The target was a GreA/GreB transcription elongation factor C-terminal domain-containing protein from Verrucomicrobiaceae.

Target sequence: MNLHSISYYDHVTLRPLNVLGALHEPDITIQVVPGHEADAEHGRISAEAPLGRAILRKRSGDTITIQVRDQSISMRILAVERPGETHDEQMIAVAA

Starting minibinder sequence: MTEEEEKKAMSEARKIVDKNAKTKSFKEVLKMIREYNKKNKVTKKVQDDIESFFFAYYHFLRSQ

Backbone model:
Amino acid sequence: MNLHSISYYDHVTLRPLNVLGALHEPDITIQVVPGHEADAEHGRISAEAPLGRAILRKRSGDTITIQVRDQSISMRILAVERPGETHDEQMIAVAA
Amino acid sequence: MTEEEEKKAMSEARKIVDKNAKTKSFKEVLKMIREYNKKNKVTKKVQDDIESFFFAYYHFLRSQ
């Protein structure tokens, strides 16, 4: 399956960037969810919240930026994984 | 809630994260943010915005 734009329930791996773009922090993984399922403690981020809004419709390899007062926070999207998605799950008939 | 009240809740959360991001886990920082928001009756929508934003800010500060 080719990567699509990030959508609800995707697991998104992010890497915070510093001013020079170098990556120093271990990767973090979140899941973008509807607002009523938000649980920031467990990395479930509302699609309506700033981080979720910045991630939706982006793709692996994109850089996103969000603002807090006078600072910008940039993160690189390293990977997108959909729950239950495997190459063969919807493609078993491909061998026809 | 008013725009002023929302800005105040955002400002308070930033202070908490600035002070604690280097020494505390996100769970501990989140607990502090939630104490303010509960006491000041911050709405669910604003709470979610704050928590999402400061999840990212917390990890940004630790990456510096």

Every structure and every effect on binding described here was computed, not measured.

The first mutant changed binder lysine 27 to arginine and alanine 56 to valine. Lys27, in helix 2, had formed a salt bridge with target Glu41, while Ala56, in helix 3, had grazed target Leu51, Ile66, Ile73 and Met75. The mutant was a poorer predicted binder and was set aside. It could not be placed reliably on the target, so its contacts offered no explanation, although valine may have crowded the hydrophobic patch.

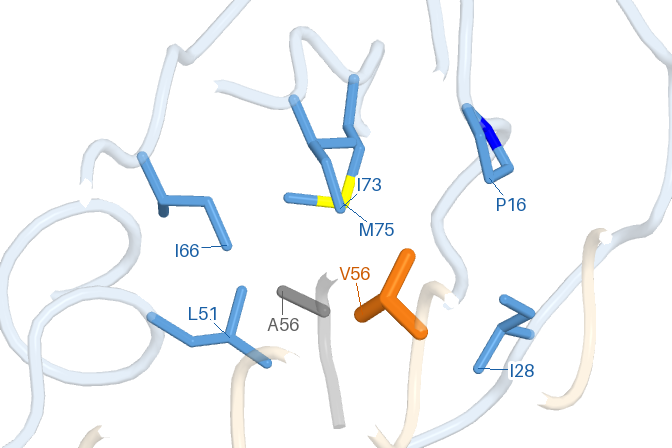
Alanine 56 to valine near target Leu51, Ile66, Ile73 and Met75, with the old side chain gray, the new one orange and target residues blue. Dashes in these pictures mark polar contacts in a single prediction; the discussion ignores those that don't recur across predictions.

Next came phenylalanine 53 to valine, in binder helix 3, where the ring had rested against target Pro50, Gln67 and Val68. This edit was predicted to boost binding greatly, and the mutant became the parent sequence. Val53 still met Pro50 and Val68. Binder Arg14 gained hydrogen bonds to target Gln71 and the Val68 backbone and escaped the like charge of target Arg69, while binder Ser52 settled against target Ala49. The smaller hydrophobic side chain probably let the binder sit more snugly.

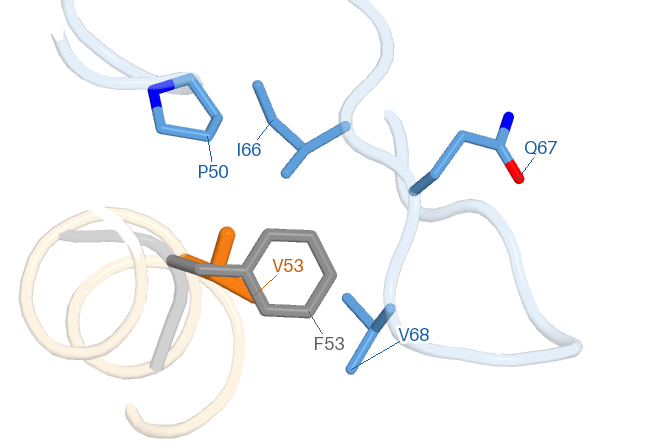
Phenylalanine 53 to valine, with target Pro50, Ile66, Gln67 and Val68.

Another mutant combined glutamate 51 to tryptophan with valine 53 to phenylalanine. On binder helix 3, Glu51 had only brushed target Ala40, and Val53 had lain against target Pro50 and Val68. The result was a far poorer predicted binder, and neither edit was kept. Trp51 leaned on Ala40, but Phe53 lost Pro50, and binder Arg14 gave up its new hydrogen bonds and its salt bridge to target Asp70. Given the preceding mutant, the restored ring was the likelier cause, though tryptophan may have contributed.

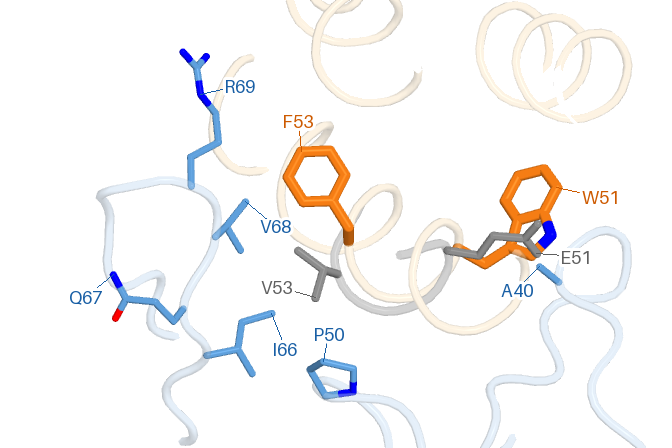
Valine 53 to phenylalanine and glutamate 51 to tryptophan, with target Ala40, Pro50 and Val68.

Lysine 7 to histidine was then paired with phenylalanine 60 to histidine. Binder Lys7, in helix 1, had scarcely reached target Arg69, and Phe60, in helix 3, had touched target Ile73. Predicted binding was essentially unchanged, so the parent sequence stayed. His7 remained peripheral, while His60 kept Ile73 and added a hydrogen bond to target Gln71. That bond may have offset the loss of a more hydrophobic ring.

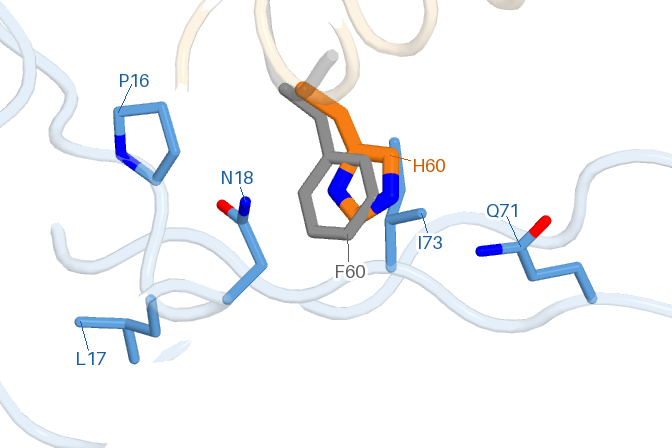
Phenylalanine 60 to histidine beside target Asn18, Gln71 and Ile73.

In binder helix 3, lysine 44 to histidine was tried with alanine 56 to isoleucine. Lys44 had made glancing contact with target Gly35, as Ala56 had with target Leu51, Ile73 and Met75. Together the edits were predicted to diminish binding sharply, and both were dropped. No dependable model of the complex emerged. As with valine earlier, a branched side chain at position 56 may not have fitted, but an accompanying edit clouded each case.

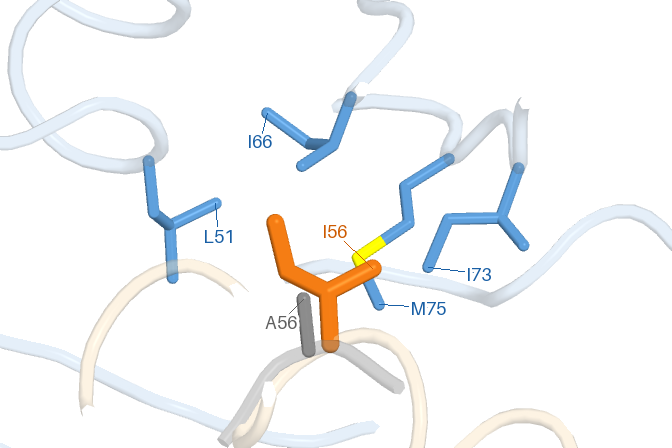
Alanine 56 to isoleucine, overlaid on the earlier design's pose, with target Leu51, Ile66, Ile73 and Met75.

The following mutant carried arginine 14 to leucine in binder helix 1 and aspartate 48 to asparagine in helix 3. Arg14 had touched target Arg69, paired with Asp70 and hydrogen-bonded to Gln71 and the Val68 backbone. Asp48 had skimmed target Gly35, Ala38 and Ala49. This was a better predicted binder, and it became the parent sequence.

Leu14 nestled against target Val68 and Arg69, while Asn48 met target Ser46 and hydrogen-bonded to the Gly35 backbone. Target Arg69 gained a salt bridge with binder Asp18 and a hydrogen bond with binder Tyr57, and binder Arg34 paired with target Asp39. Removing a positive charge beside Arg69 may have helped. So may asparagine's amide, which, unlike aspartate's carboxylate, can donate a hydrogen bond.

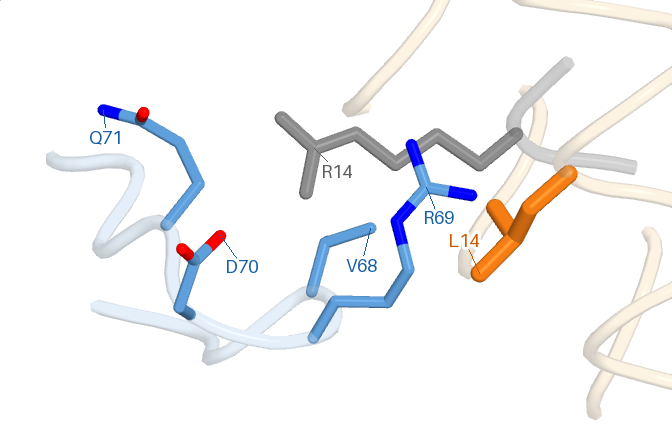
Arginine 14 to leucine, with target Val68, Arg69, Asp70 and Gln71.

Further along binder helix 3, phenylalanine 55 to valine accompanied serine 63 to asparagine. Phe55 had contacted target Ile28, Ile30, Ile45 and Leu51, and Ser63 had shared a backbone hydrogen bond with target Leu20. The pair was predicted to boost binding and was carried forward. Val55 retained only Leu51. Asn63 kept the Leu20 bond, touched target Val19 and Glu25, and hydrogen-bonded to the Glu25 backbone. Binder Arg62 also formed a salt bridge with Glu25, and binder Glu51 bonded to the backbone of target Ala40. These additions plausibly outweighed the lost hydrophobic contacts, though neither edit could be credited alone.

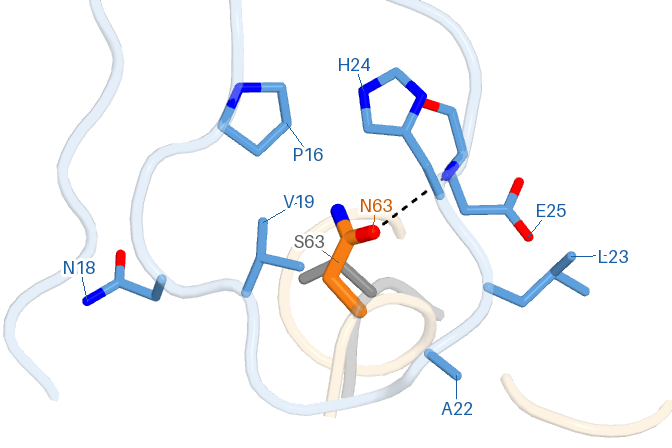
Serine 63 to asparagine near target Asn18, Val19, His24 and Glu25.

Leucine 14 to aspartate was next combined with phenylalanine 60 to tyrosine. Binder Leu14 had sat against target Val68 and Arg69, and Phe60 against target Asn18, Gln71 and Ile73. A poorer predicted binder resulted, leaving the parent sequence in place. Asp14 kept the same neighbors, Tyr60 lost Gln71, and binder Lys44 and Glu51 lost their hydrogen bonds to the target backbone. A carboxylate may have been costly to bury against Val68, even with an arginine nearby.

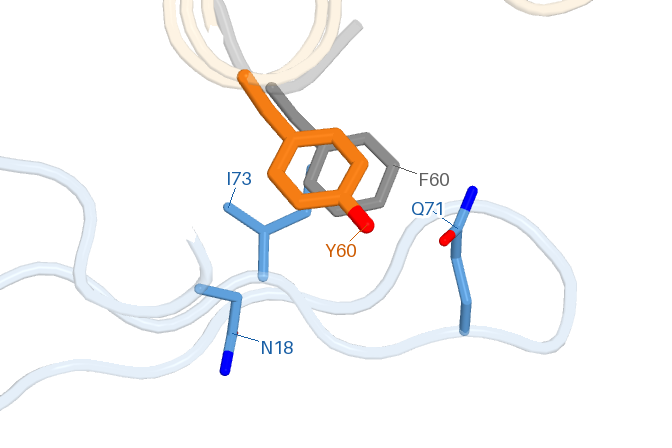
Phenylalanine 60 to tyrosine, with target Asn18, Gln71 and Ile73.

A single edit, aspartate 49 to alanine, shortened a side chain of binder helix 3 that had touched target Pro50. It made little difference to predicted binding and was not adopted. Ala49 only grazed target Ala49 and Pro50, which suggested that the aspartate's contact had been worth little overall.

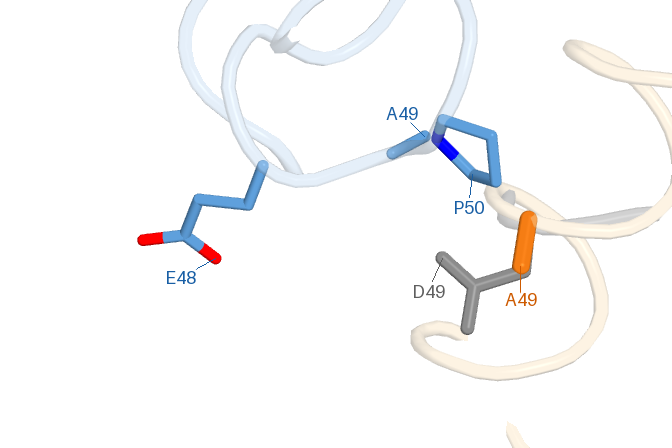
Aspartate 49 to alanine beside target Glu48, Ala49 and Pro50.

Back in binder helix 1, leucine 14 to proline altered the residue lying against target Val68 and Arg69. The edit was predicted to diminish binding, so leucine stayed. Pro14 touched the same residues, but binder Tyr57 lost its hydrogen bond to Arg69. Proline lacks the backbone amide hydrogen that helices rely on, and it may have distorted this region.

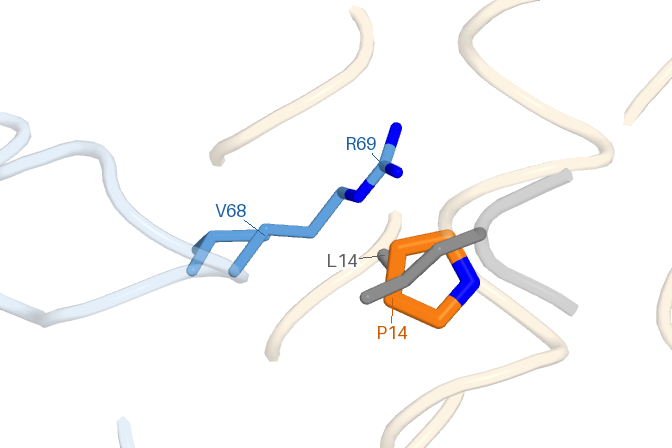
Leucine 14 to proline, with target Val68 and Arg69.

Tyrosine 57 to phenylalanine removed a hydroxyl from binder helix 3. Tyr57 had covered target Val68 and Ile73 and hydrogen-bonded to Arg69. The mutant was a comparable predicted binder and did not replace the parent sequence. Phe57 contacted all these residues without the hydrogen bond, implying that the ring mattered more than its hydroxyl.

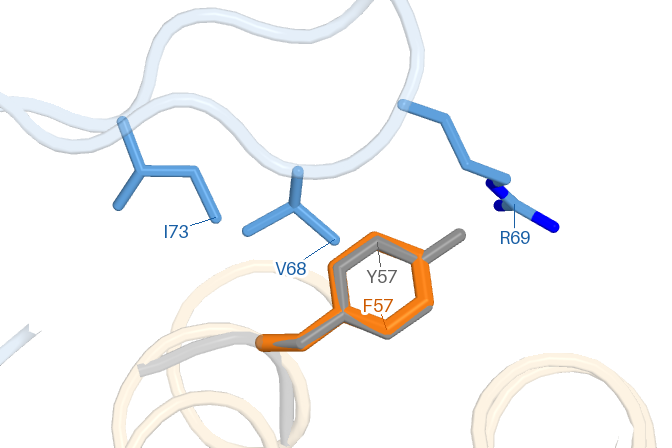
Tyrosine 57 to phenylalanine against target Val68, Arg69 and Ile73.

Phenylalanine 60 to tyrosine was then made alone, at the binder position facing target Asn18, Gln71 and Ile73. Predicted binding held roughly level, and phenylalanine was retained. Tyr60 kept those neighbors and hydrogen-bonded to Gln71, while binder Arg62 and Asn63 lost their packing against target Glu25. Because tyrosine was tolerated alone, the earlier setback with aspartate at position 14 probably came from the aspartate.

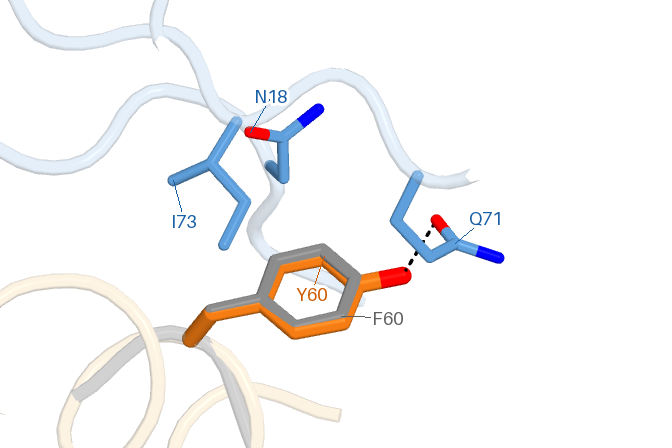
Phenylalanine 60 to tyrosine as a lone edit, with target Asn18, Gln71 and Ile73.

In binder helix 2, leucine 30 to valine trimmed a side chain that had reached target Ala40 and Glu41. The mutant was neither a better nor a poorer predicted binder, and the parent sequence stood. Val30 touched only Glu41, but binder Phe26 took up contact with Ala40, perhaps making up the difference.

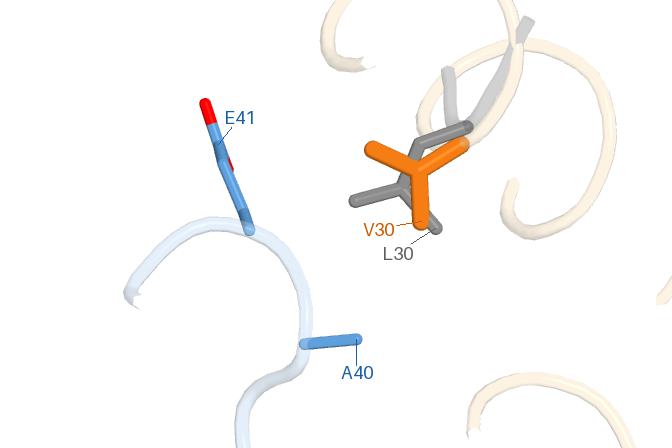
Leucine 30 to valine near target Ala40 and Glu41.

Lysine 44 to phenylalanine came next, in binder helix 3, where the lysine had hydrogen-bonded to the backbone of target Ala38. This edit was predicted to diminish binding severely and was discarded. Phe44 found no lasting partner on the target. Binder Arg34 also lost its salt bridge with target Asp39, and binder Asn48 its contact with target Ser46. The ring probably could replace neither lysine's hydrogen bond nor its positive charge near an acidic target loop.

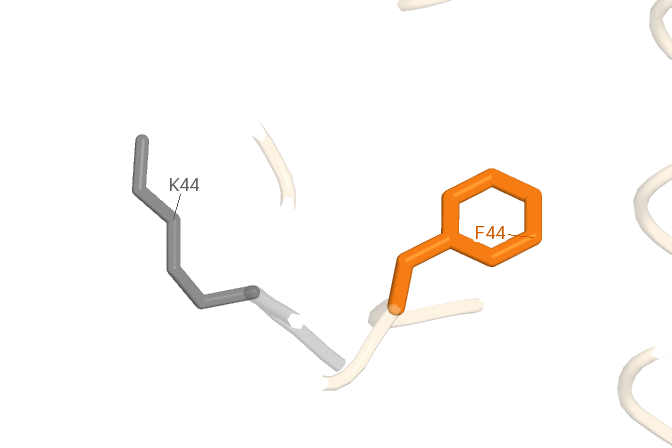
Lysine 44 to phenylalanine, with the old binder overlaid on the new pose and no target residue near enough to draw.

Another mutant joined lysine 27 to glycine with asparagine 48 to phenylalanine. Binder Lys27 had by now only brushed target Glu41, whereas Asn48 had touched target Ser46 and bonded to the Gly35 backbone. It was a poorer predicted binder and was not kept. Gly27 made no consistent contact, and Phe48 lay against target Gly35 and Ala38 without the hydrogen bond. Binder Lys44 and Glu51 lost their bonds to the target backbone too. The ring may have disrupted this polar network, or glycine may have loosened helix 2.

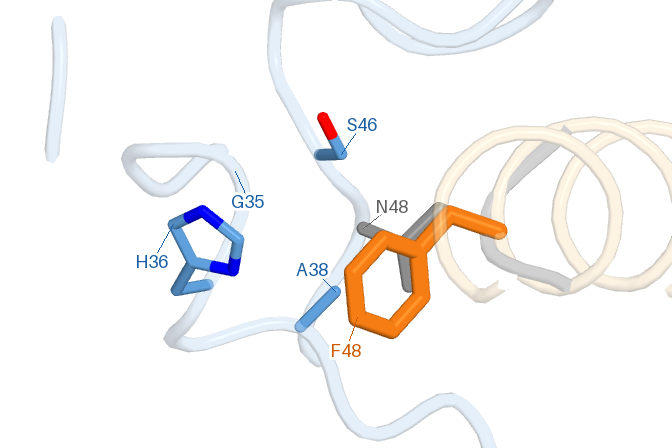
Asparagine 48 to phenylalanine, with target Gly35, His36, Ala38 and Ser46.

Tyrosine 57 to arginine exchanged the binder residue that had rested on target Val68 and Ile73 and bonded to Arg69. The change was predicted to diminish binding, and tyrosine remained. Arg57 still reached Val68 and Ile73 but made no bond to Arg69. Since phenylalanine had shed that bond harmlessly, the likelier causes were the missing ring and a positive charge on a hydrophobic patch near Arg69.

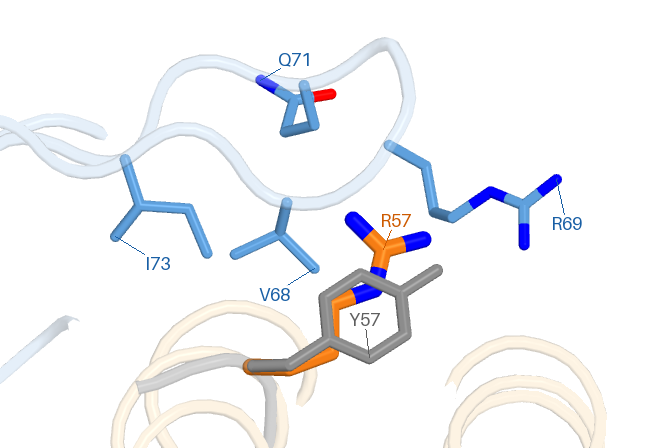
Tyrosine 57 to arginine among target Val68, Arg69, Gln71 and Ile73.

Serine 52 to valine was tried alongside glutamine 64 to serine. Ser52, in binder helix 3, had touched target Ala49 and hydrogen-bonded to the Leu51 backbone. Gln64, at the binder's tail, had touched target Leu20 and bonded to the Asn18 backbone. This mutant was a much poorer predicted binder and was set aside. Its placement on the target was too uncertain to interpret. Valine lacks serine's hydroxyl and needs more room, but shortening residue 64 could also have mattered.

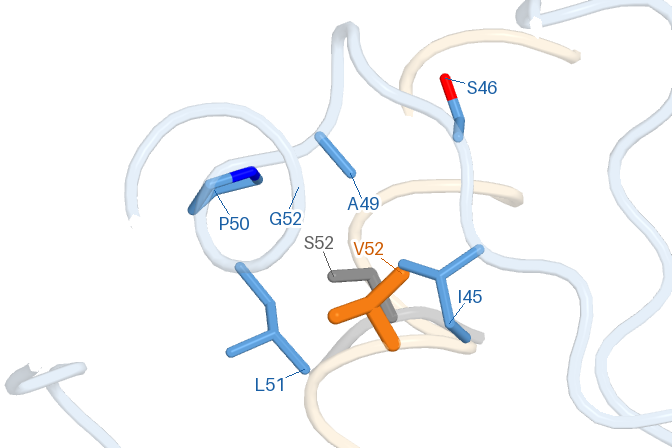
Serine 52 to valine beside target Ala49, Pro50, Leu51 and Gly52.

Valine 53 to tryptophan was paired with asparagine 63 to phenylalanine, both in binder helix 3. Val53 had fitted against target Pro50 and Val68, while Asn63 had engaged target Val19, Leu20 and Glu25. The edits were predicted to diminish binding greatly, and neither was retained. Trp53 kept valine's partners and bonded to the backbone of target Gln67, but Phe63 touched only target Pro26. Binder Tyr57 also lost its hold on target Arg69 and Ile73. Bulk at position 53 may again have unseated the helix, and the hydrogen bonds lost at position 63 may have added to the cost.

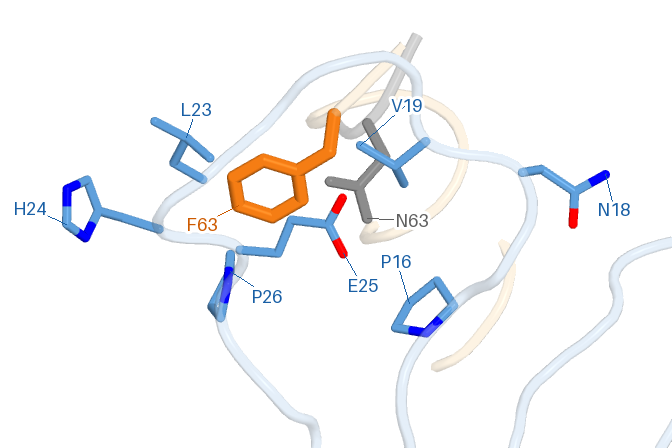
Asparagine 63 to phenylalanine near target Val19, Glu25 and Pro26.

The best design overall carried arginine 14 to leucine, aspartate 48 to asparagine, phenylalanine 53 to valine, phenylalanine 55 to valine and serine 63 to asparagine. It was a far better predicted binder than the starting sequence, and its interface was modelled with confidence.

Its sequence: MTEEEEKKAMSEALKIVDKNAKTKSFKEVLKMIREYNKKNKVTKKVQNDIESVFVAYYHFLRNQ

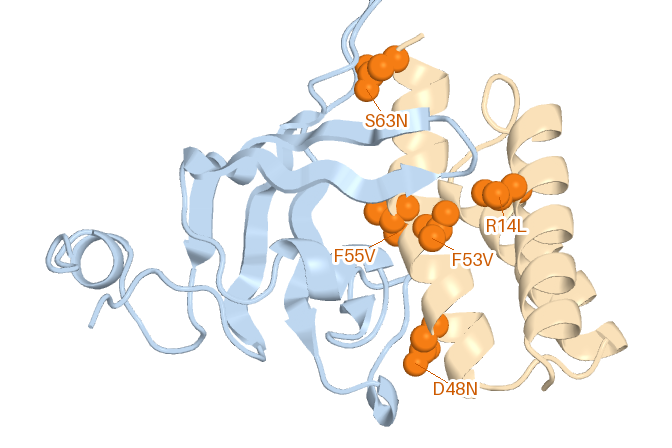
The whole final complex, with the target pale blue, the binder pale orange and side chains that differ from the start as orange spheres.

The predictions favored a binder that laid helix 3 closely against this target, with compact side chains at its center. The clearest case was binder Val53, which suited target Pro50 and Val68 far better than phenylalanine did. Binder Ser52 and Val55 met target Leu51, and binder Ala56 met target Ile66, though these positions were edited only in combination. Beside that center, the favored residues were leucine at binder position 14, against target Val68 and Arg69, and aromatic rings at 57 and 60, over target Ile73.

Around the edges, the predictions favored polar partners for the target's backbone and charges. Binder Lys44, Asn48 and Asn63 bonded to the backbone at target Ala38, Gly35 and Glu25, respectively. Binder Arg34 and Arg62 paired with acidic target residues, and binder Asp18 with target Arg69. Smaller side chains were tolerated at binder positions 30 and 49.

The predictions disfavored phenylalanine at binder position 44 or 53, arginine at 57, and proline or probably aspartate at 14. Less certainly, because the edits came in pairs, they also argued against branched side chains at 52 and 56, tryptophan at 53, and phenylalanine in place of asparagine at 48 or 63.